# Covering a helical face: a nanobody against a stress-response barrel domain

## The surface to be covered

The surface in question is a mostly helical face, with a short loop, on a stress-response A/B barrel domain-containing protein from Pseudomonadota. The binder is a nanobody, a single antibody domain that reaches its target mainly through three loops, CDR1, CDR2 and CDR3. Every structure and every outcome below is computed; nothing has been measured at the bench.

Target sequence: MIRHVVLIRFRSDMSEAQISAIFNELHELEGRLPGLRAITSGRSKSPEKMERGYMHGFVADFDDWDALQAYQDDLQHQNVGAKLVASAESGKEGILCFDIEVIDRAD

Starting binder sequence: QVQLQESGGGLVQAGGSLRLSCAASERFLIYFDSGWFRQGPGKEREFAAAISDDGGSTYYADSVKGRFTISRDNDKNTVYLQMNSLKPDDTAVYYCAARLFFRPRGYRRPEKYLYWGQGTQVTVSS

Computed backbone of the complex, before any changes:
Amino acid sequence: MIRHVVLIRFRSDMSEAQISAIFNELHELEGRLPGLRAITSGRSKSPEKMERGYMHGFVADFDDWDALQAYQDDLQHQNVGAKLVASAESGKEGILCFDIEVIDRAD
Amino acid sequence: QVQLQESGGGLVQAGGSLRLSCAASERFLIYFDSGWFRQGPGKEREFAAAISDDGGSTYYADSVKGRFTISRDNDKNTVYLQMNSLKPDDTAVYYCAARLFFRPRGYRRPEKYLYWGQGTQVTVSS
């Protein structure tokens, strides 16, 4: 399973309602793209307060790397991605992507 | 929403040169890979050239290699297509297109591009 983690530093002129609307568009991909398992999104409520300004994010889980690539190629996803870049502080510098291959630990 | 606008098309004699420009709304083109596609009379839209968002990679169709040069000026938010040694077969409507920088492949495929300009006519007379 591939876990796609995206953290966003939104511009200060973006409201929570506007941010939620973007994440709702992202959630519309669930059930449409083969191999996309789930998307979860939200605002950090971490008591550690180590977000470094990346206060919002989402996690998308995929069956494999081919499913992640199909998501990246999808035009509806590309449209959401364009909104994220336009809404981010300093464009793509305000977007942190982190992809991991989730492997069961041998305990 | 990104708005793309081509300019620099026109009528030119064979062997001549034209420079096409593609301008976008502020902030957006610097975050996108850009491409030029063309559609000749009675033909399907075909790939001509592409450039990565940072300008580090360029790609060309075999039919234009050595004659066309794609470039970008991110300060002006503009992508260019320098077309030299033009042939009558280069006659087409030329379209600028943009896709998000996240994609590693598919720069030759028009269905992978999110935004498109309206096109500019290039006519090469013999």

Residues are numbered sequentially along each chain as shown, not by an antibody scheme.

The target's face is mixed. Q69, Q72, Q78 and N79 are polar, D73 is acidic and K92 is basic. Between them lie small or greasy residues: L75, G81, A82, V85 and A86. S90 and G91 form the loop just before K92. In the starting model, the binder's CDR3 covers the stretch from Q72 to A82, while CDR1 and CDR2 reach toward K92.

Each trial makes its replacements in the working design, meaning the best design so far, and is judged against it.

## CDR3 around Q78

Does it affect binding to make L100K and L114I together? In the starting binder, L100 lies against the target's Q78, G81 and A82 and makes a backbone hydrogen bond to Q78. L114 rests on Q78 and N79.

It seems to: binding is predicted to weaken by a large margin, and the starting binder remains the working design. The model finds no placement it trusts, so no new contacts can be read. One plausible reason is that a charged lysine sits poorly beside small, nonpolar G81 and A82, though L114I may share the blame.

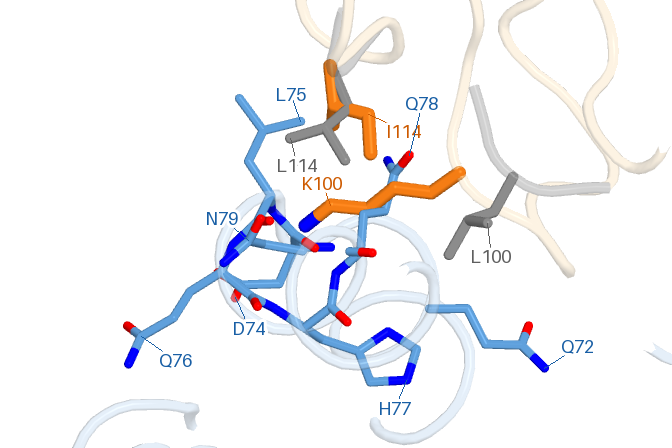
L100K and L114I laid onto the earlier design's pose, with the old side chains gray, the new ones orange and target residues, including Q78 and N79, blue. These views use one predicted model apiece and draw its polar contacts as dashes; only those that persist from model to model count as bonds in the text.

Would a variant carrying L100R and L114F be preferred over the working design? The same two leucines are at stake, with the same contacts on Q78, N79, G81 and A82.

No, the working design is predicted to bind far better, and it stays. Again the modelled position of the variant is too uncertain to interpret. Arginine, like lysine, puts a charge where a greasy side chain had been, which may be the trouble, but the bulkier phenylalanine arrives at the same time.

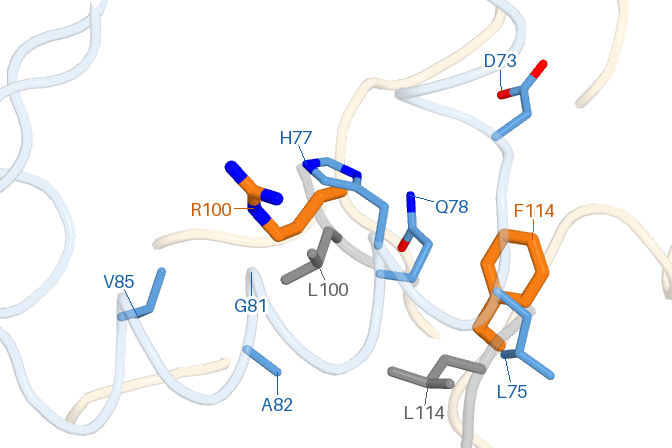
L100R and L114F near the target's L75, Q78, G81 and A82.

Do L100S and R103H make a better binder or a worse one? L100 has the contacts already described, and the binder's R103 lies against the target's Q72.

A much worse one, by prediction, so the working design is unchanged. The model offers no dependable arrangement for either new residue. Serine is small and polar, so it probably cannot fill the space leucine filled; what histidine contributes can't be separated out.

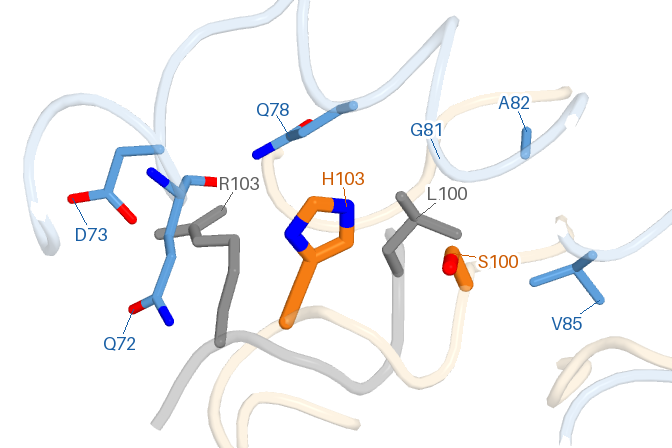
R103H and L100S near the target's Q72, Q78, G81 and A82.

What do R99K, L100P and K112R do to binding? R99 only grazes Q78. L100 is the leucine at Q78, G81 and A82. K112 forms a salt bridge with the target's D73 and a backbone hydrogen bond to Q78.

They weaken it greatly, according to the model, and the working design stands. No reliable contacts emerge. Since R99K and K112R both keep their positive charge, the stiff, smaller proline is the natural suspect, but no variant tests it alone.

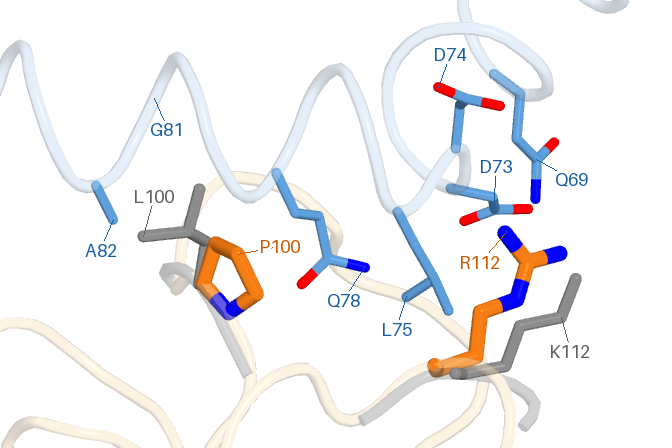
K112R and L100P laid onto the earlier design's pose, near the target's D73, Q78, G81 and A82.

## From D73 to K92

Could one order I30Q with K112N and not worry about losing binding? I30, in CDR1, has no steady contact with the target. K112 holds the salt bridge to D73 and the backbone bond to Q78.

Yes: binding is expected to improve, and this variant becomes the working design. Q30 still touches nothing steadily. N112 keeps the backbone bond to Q78 and stays against D73, but without the salt bridge, and the binder's Y115 loses its contact with A82. These contacts don't explain the gain, and the two replacements can't be told apart.

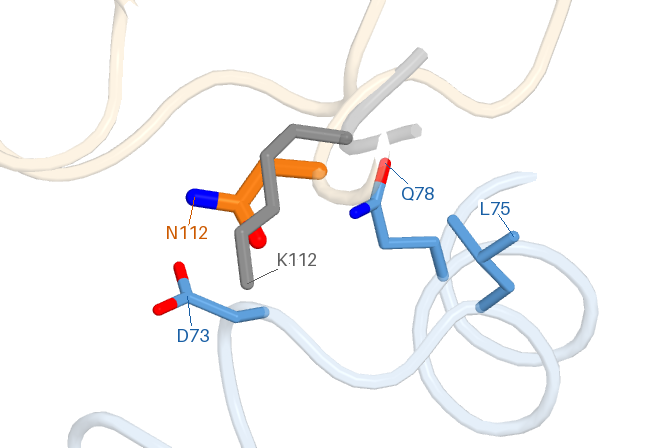
K112N beside the target's D73, L75 and Q78.

Does changing Y31Q and F101I alter how the binder engages the target? Y31, in CDR1, lies against V85, G91 and K92. F101, in CDR3, also rests on K92.

It appears so: predicted binding drops sharply, and both replacements are set aside. The variant has no trustworthy modelled pose. Both changes remove an aromatic ring from the area around K92, and that shared loss is a likely reason.

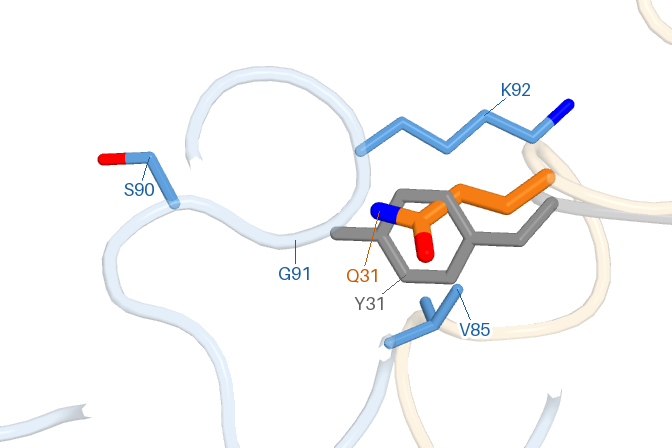
Y31Q near the target's V85, S90, G91 and K92.

Would F28P with N112K be preferred over the working design? F28 currently has no steady contact. N112 touches D73 and bonds through its backbone to Q78.

No; neither is predicted to bind better, and the working design is kept. P28 remains without a steady contact. K112 regains the salt bridge to D73 and keeps the backbone bond to Q78. The returned salt bridge may add little here, unless the proline is hiding a benefit.

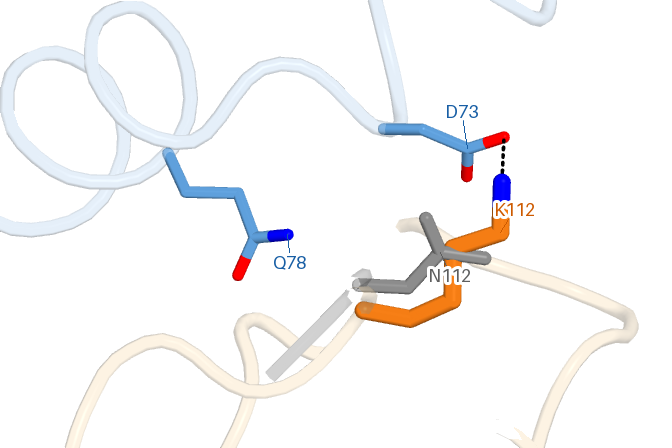
N112K beside the target's D73 and Q78.

Is the binder better or worse for D53Y and F102Y? D53, the CDR2 contact, forms a salt bridge with the target's K92. F102, in CDR3, lies against Q72.

Far worse, the model predicts, so neither is carried forward. No new contacts can be assigned with any assurance. Tyrosine has no negative charge to offer K92, which probably matters; F102Y is a milder change, but its share is unknown.

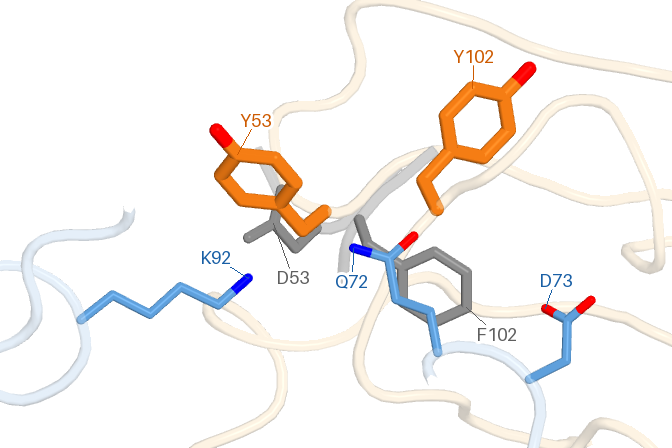
F102Y and D53Y near the target's Q72, D73 and K92.

## The Q69 and Q72 edge, and residues off the surface

What do R103Q and N112G do to binding? R103 makes a hydrogen bond to the target's Q72. N112 has its contact with D73 and its backbone bond to Q78.

Nothing notable: predicted binding holds steady, and the working design remains in place. Q103 keeps the hydrogen bond to Q72 and also lies against Q69 and Q72. G112 gives up D73 but retains the backbone bond to Q78. The whole pose shifts: Y31 gains a backbone hydrogen bond to K92, F101 reaches Q72, and L100 trades its packing on Q78 for A82. Glutamine is polar like arginine, which may be why the exchange is tolerated.

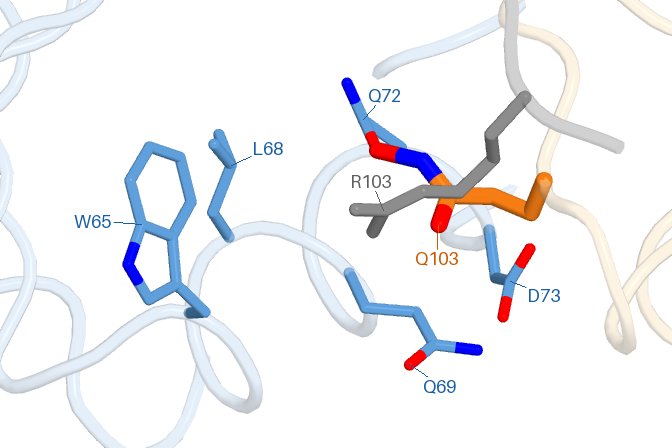
R103Q near the target's Q69, Q72 and D73.

Can S34V and P104G be made without fear of losing binding? Neither S34 in CDR1 nor P104 in CDR3 has a steady contact with the target.

Yes, binding should improve, and this pair joins the working design. V34 and G104 don't touch the target steadily either. The differences appear elsewhere: Y31 gains a backbone hydrogen bond to K92, and L100 now packs against A82 instead of Q78. Any effect must be indirect, and because much the same shifts accompanied no gain in the previous trial, they don't account for this one.

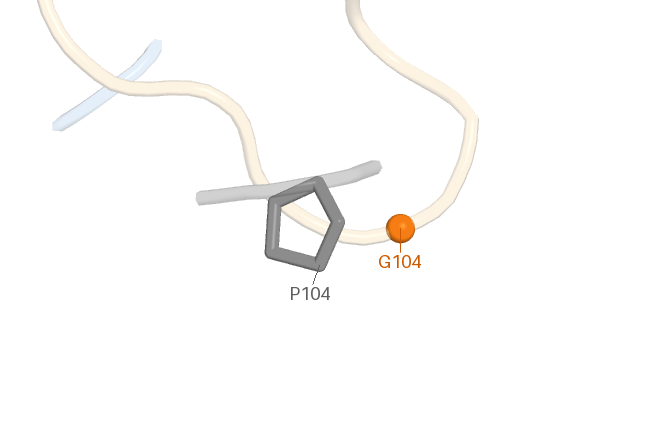
P104G, with the old binder laid onto the new pose; no target residue is close enough to be drawn.

Do R103L and L114F change how the binder holds the target? R103 now lies against Q69 and hydrogen-bonds to it. L114 rests on Q78 and N79.

They seem to: binding is predicted to weaken severely, and the working design is retained. L103 has no steady contact. F114 reaches D73, L75 and Q78, and the side chain of Y115 picks up hydrogen bonds to Q78 and N79, yet N112 loses both D73 and its backbone bond to Q78. Leucine cannot replace arginine's polar contact with Q69, a likely part of the cost, although F114 arrives with it.

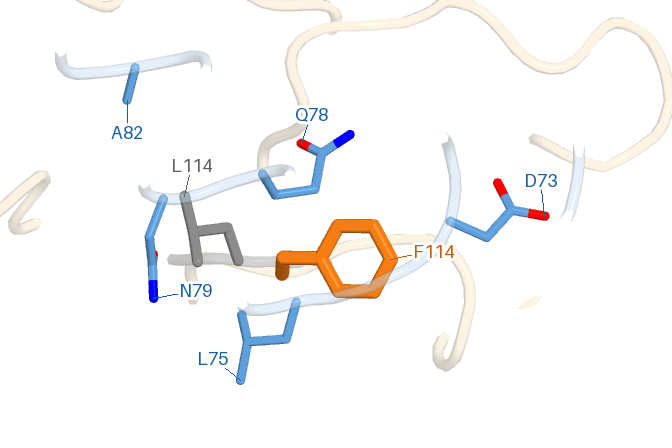
L114F near the target's D73, L75, Q78, N79 and A82.

Would the triple variant F28L, F102G and Y107G be chosen over the working design? At this stage none of F28, F102 and Y107 has a steady contact with the target.

Yes, it is predicted to bind better, and it becomes the working design. L28 now packs against A86, while G102 and G107 remain clear of the target. F101 gains G81, and R103 loses its packing on Q69. A greasy leucine suits the small, nonpolar A86, which may help, but the three replacements can't be separated.

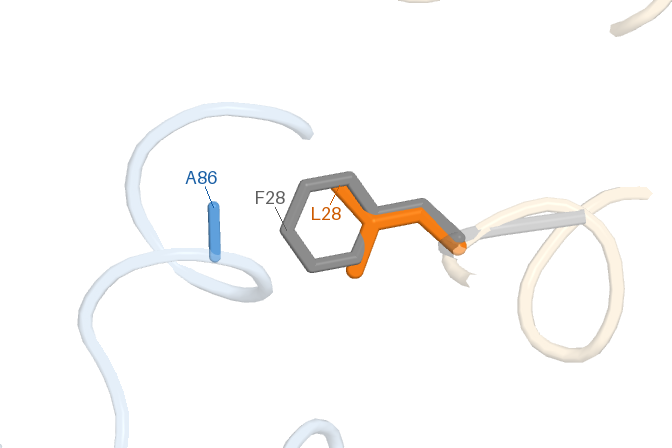
F28L beside the target's A86.

## A82, D73 and K92

Do F32W and E111F turn this into a better binder or a poorer one? F32, in CDR1, makes only slight contact with A82, and E111, in CDR3, only slight contact with L75.

A far poorer one, by prediction, and the working design is unaffected. W32 does settle on A82, and F111 grazes D73 and L75. Meanwhile Y31 loses V85 and G91, and F101 loses Q72. Added aromatic bulk may displace better-placed neighbors, though which replacement is responsible is unclear.

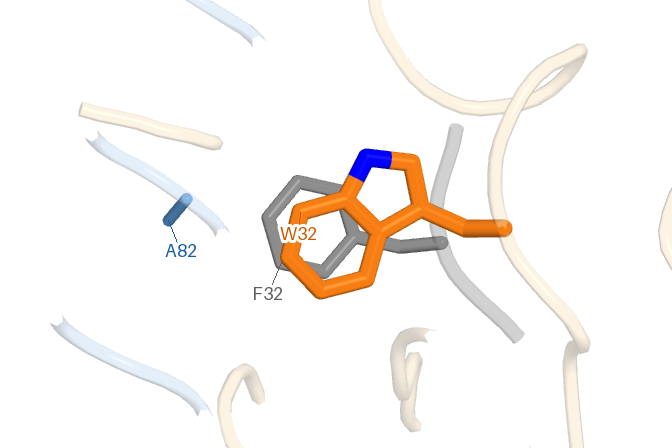
F32W beside the target's A82.

What is the effect of D53R together with R99Y? D53 holds its salt bridge with the target's K92, and R99 now holds one with D73.

It is a large predicted loss of binding, so both original residues stay. The model can't place the variant securely. The charges suggest why: arginine at 53 would face K92 with the same sign, and tyrosine at 99 cannot pair with acidic D73.

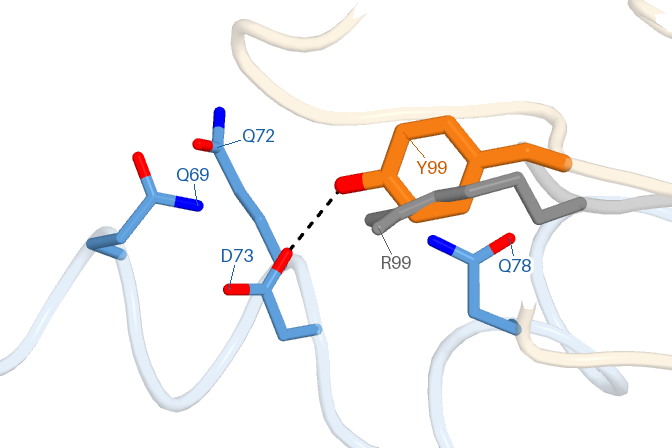
R99Y near the target's Q69, Q72, D73 and Q78.

Can R99G and F101L be ordered safely? R99 pairs with D73, while F101 lies across Q72, H77, Q78 and G81.

No, binding likely drops, and by a great deal; the working design carries on. No dependable contacts can be described. Glycine has no charge for D73 and leucine has no ring, so either loss could contribute.

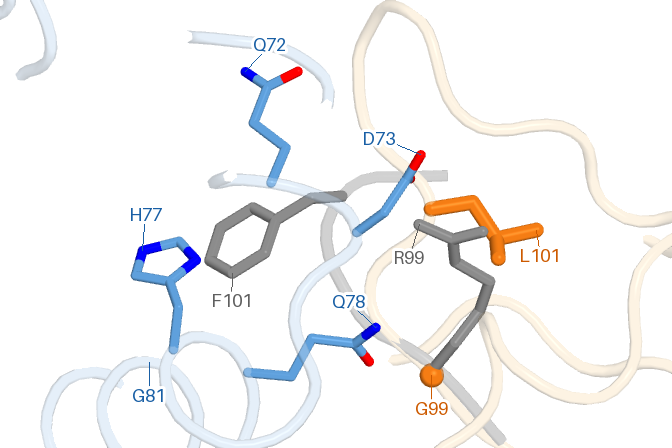
F101L and R99G laid onto the earlier design's pose, near the target's Q72, D73, H77, Q78 and G81.

Do Y31D and G107Y affect binding? Y31 lies against V85, G91 and K92 and has a backbone hydrogen bond to K92. G107 touches nothing steadily.

They seem to: binding is predicted to weaken, plainly but less drastically than in the trial just before, and neither is adopted. D31 keeps V85, K92 and the backbone bond but loses G91. Y107 still has no steady contact, and F101 loses Q78. The missing ring at 31 is a reasonable explanation, with some doubt because of G107Y.

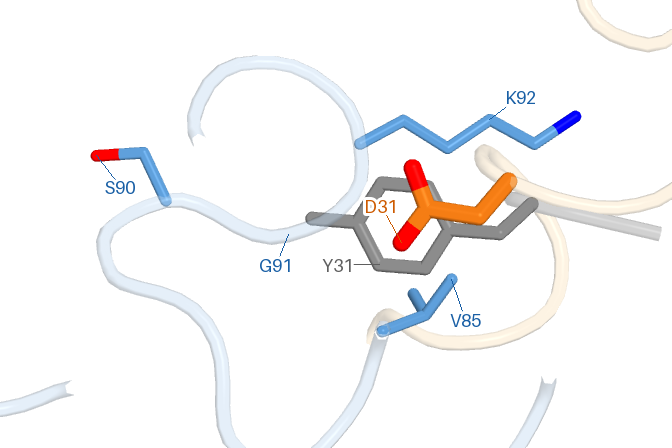
Y31D near the target's V85, S90, G91 and K92.

The best design overall is therefore the one set by F28L, F102G and Y107G, which also carries I30Q, K112N, S34V and P104G. It is predicted to bind far better than the starting binder, though its modelled interface earns only moderate confidence.

Final binder sequence: QVQLQESGGGLVQAGGSLRLSCAASERLLQYFDVGWFRQGPGKEREFAAAISDDGGSTYYADSVKGRFTISRDNDKNTVYLQMNSLKPDDTAVYYCAARLFGRGRGGRRPENYLYWGQGTQVTVSS

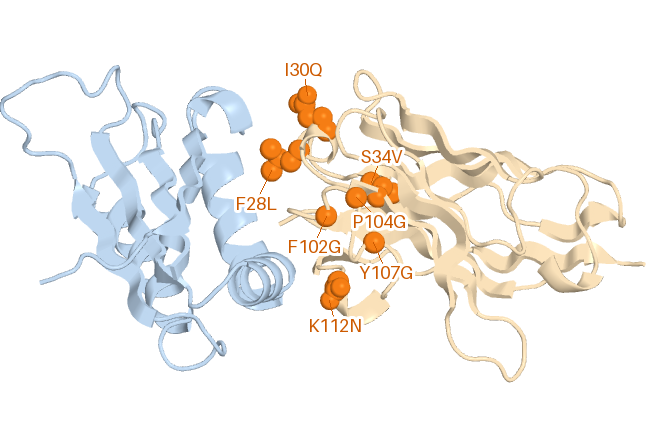
The whole final complex, with the target pale blue, the binder pale orange and the side chains that differ from the start shown as orange spheres.

## What this target wants from a binder

The predictions favor charges that answer the target's own. An acid at 53 pairs with K92, and both replacements tried there, tyrosine and arginine, came with large losses. A base at 99 pairs with D73, and tyrosine and glycine there fared badly too. Each was tried alongside another change, so these lessons are strong hints, not proofs.

Between those charges, the predictions favor greasy and aromatic side chains. Position 100 wants leucine against G81 and A82: lysine, arginine, serine and proline all appear in variants that lose heavily. Positions 31 and 101 are best left as tyrosine and phenylalanine, since every variant lacking either ring falls behind. Leucine at 114 looks worth keeping, and leucine at 28 is a reasonable partner for A86, although neither has been tested alone.

Some positions are more forgiving. At 112, asparagine, lysine and glycine all keep the backbone bond to Q78, and exchanging asparagine for either of the others, each time with a second change, leaves predicted binding level. At 103, glutamine is tolerated in place of arginine, while histidine and leucine appear only in failing combinations, so a polar residue able to reach Q69 or Q72 is the safer choice.

What to avoid is a charge facing G81 and A82, a positive charge facing K92, and extra aromatic bulk at 32 and 111, at least as a pair. Residues that never touch the target still deserve attention: changes at 30, 34, 102, 104 and 107 all came with predicted gains, for reasons the contacts don't reveal.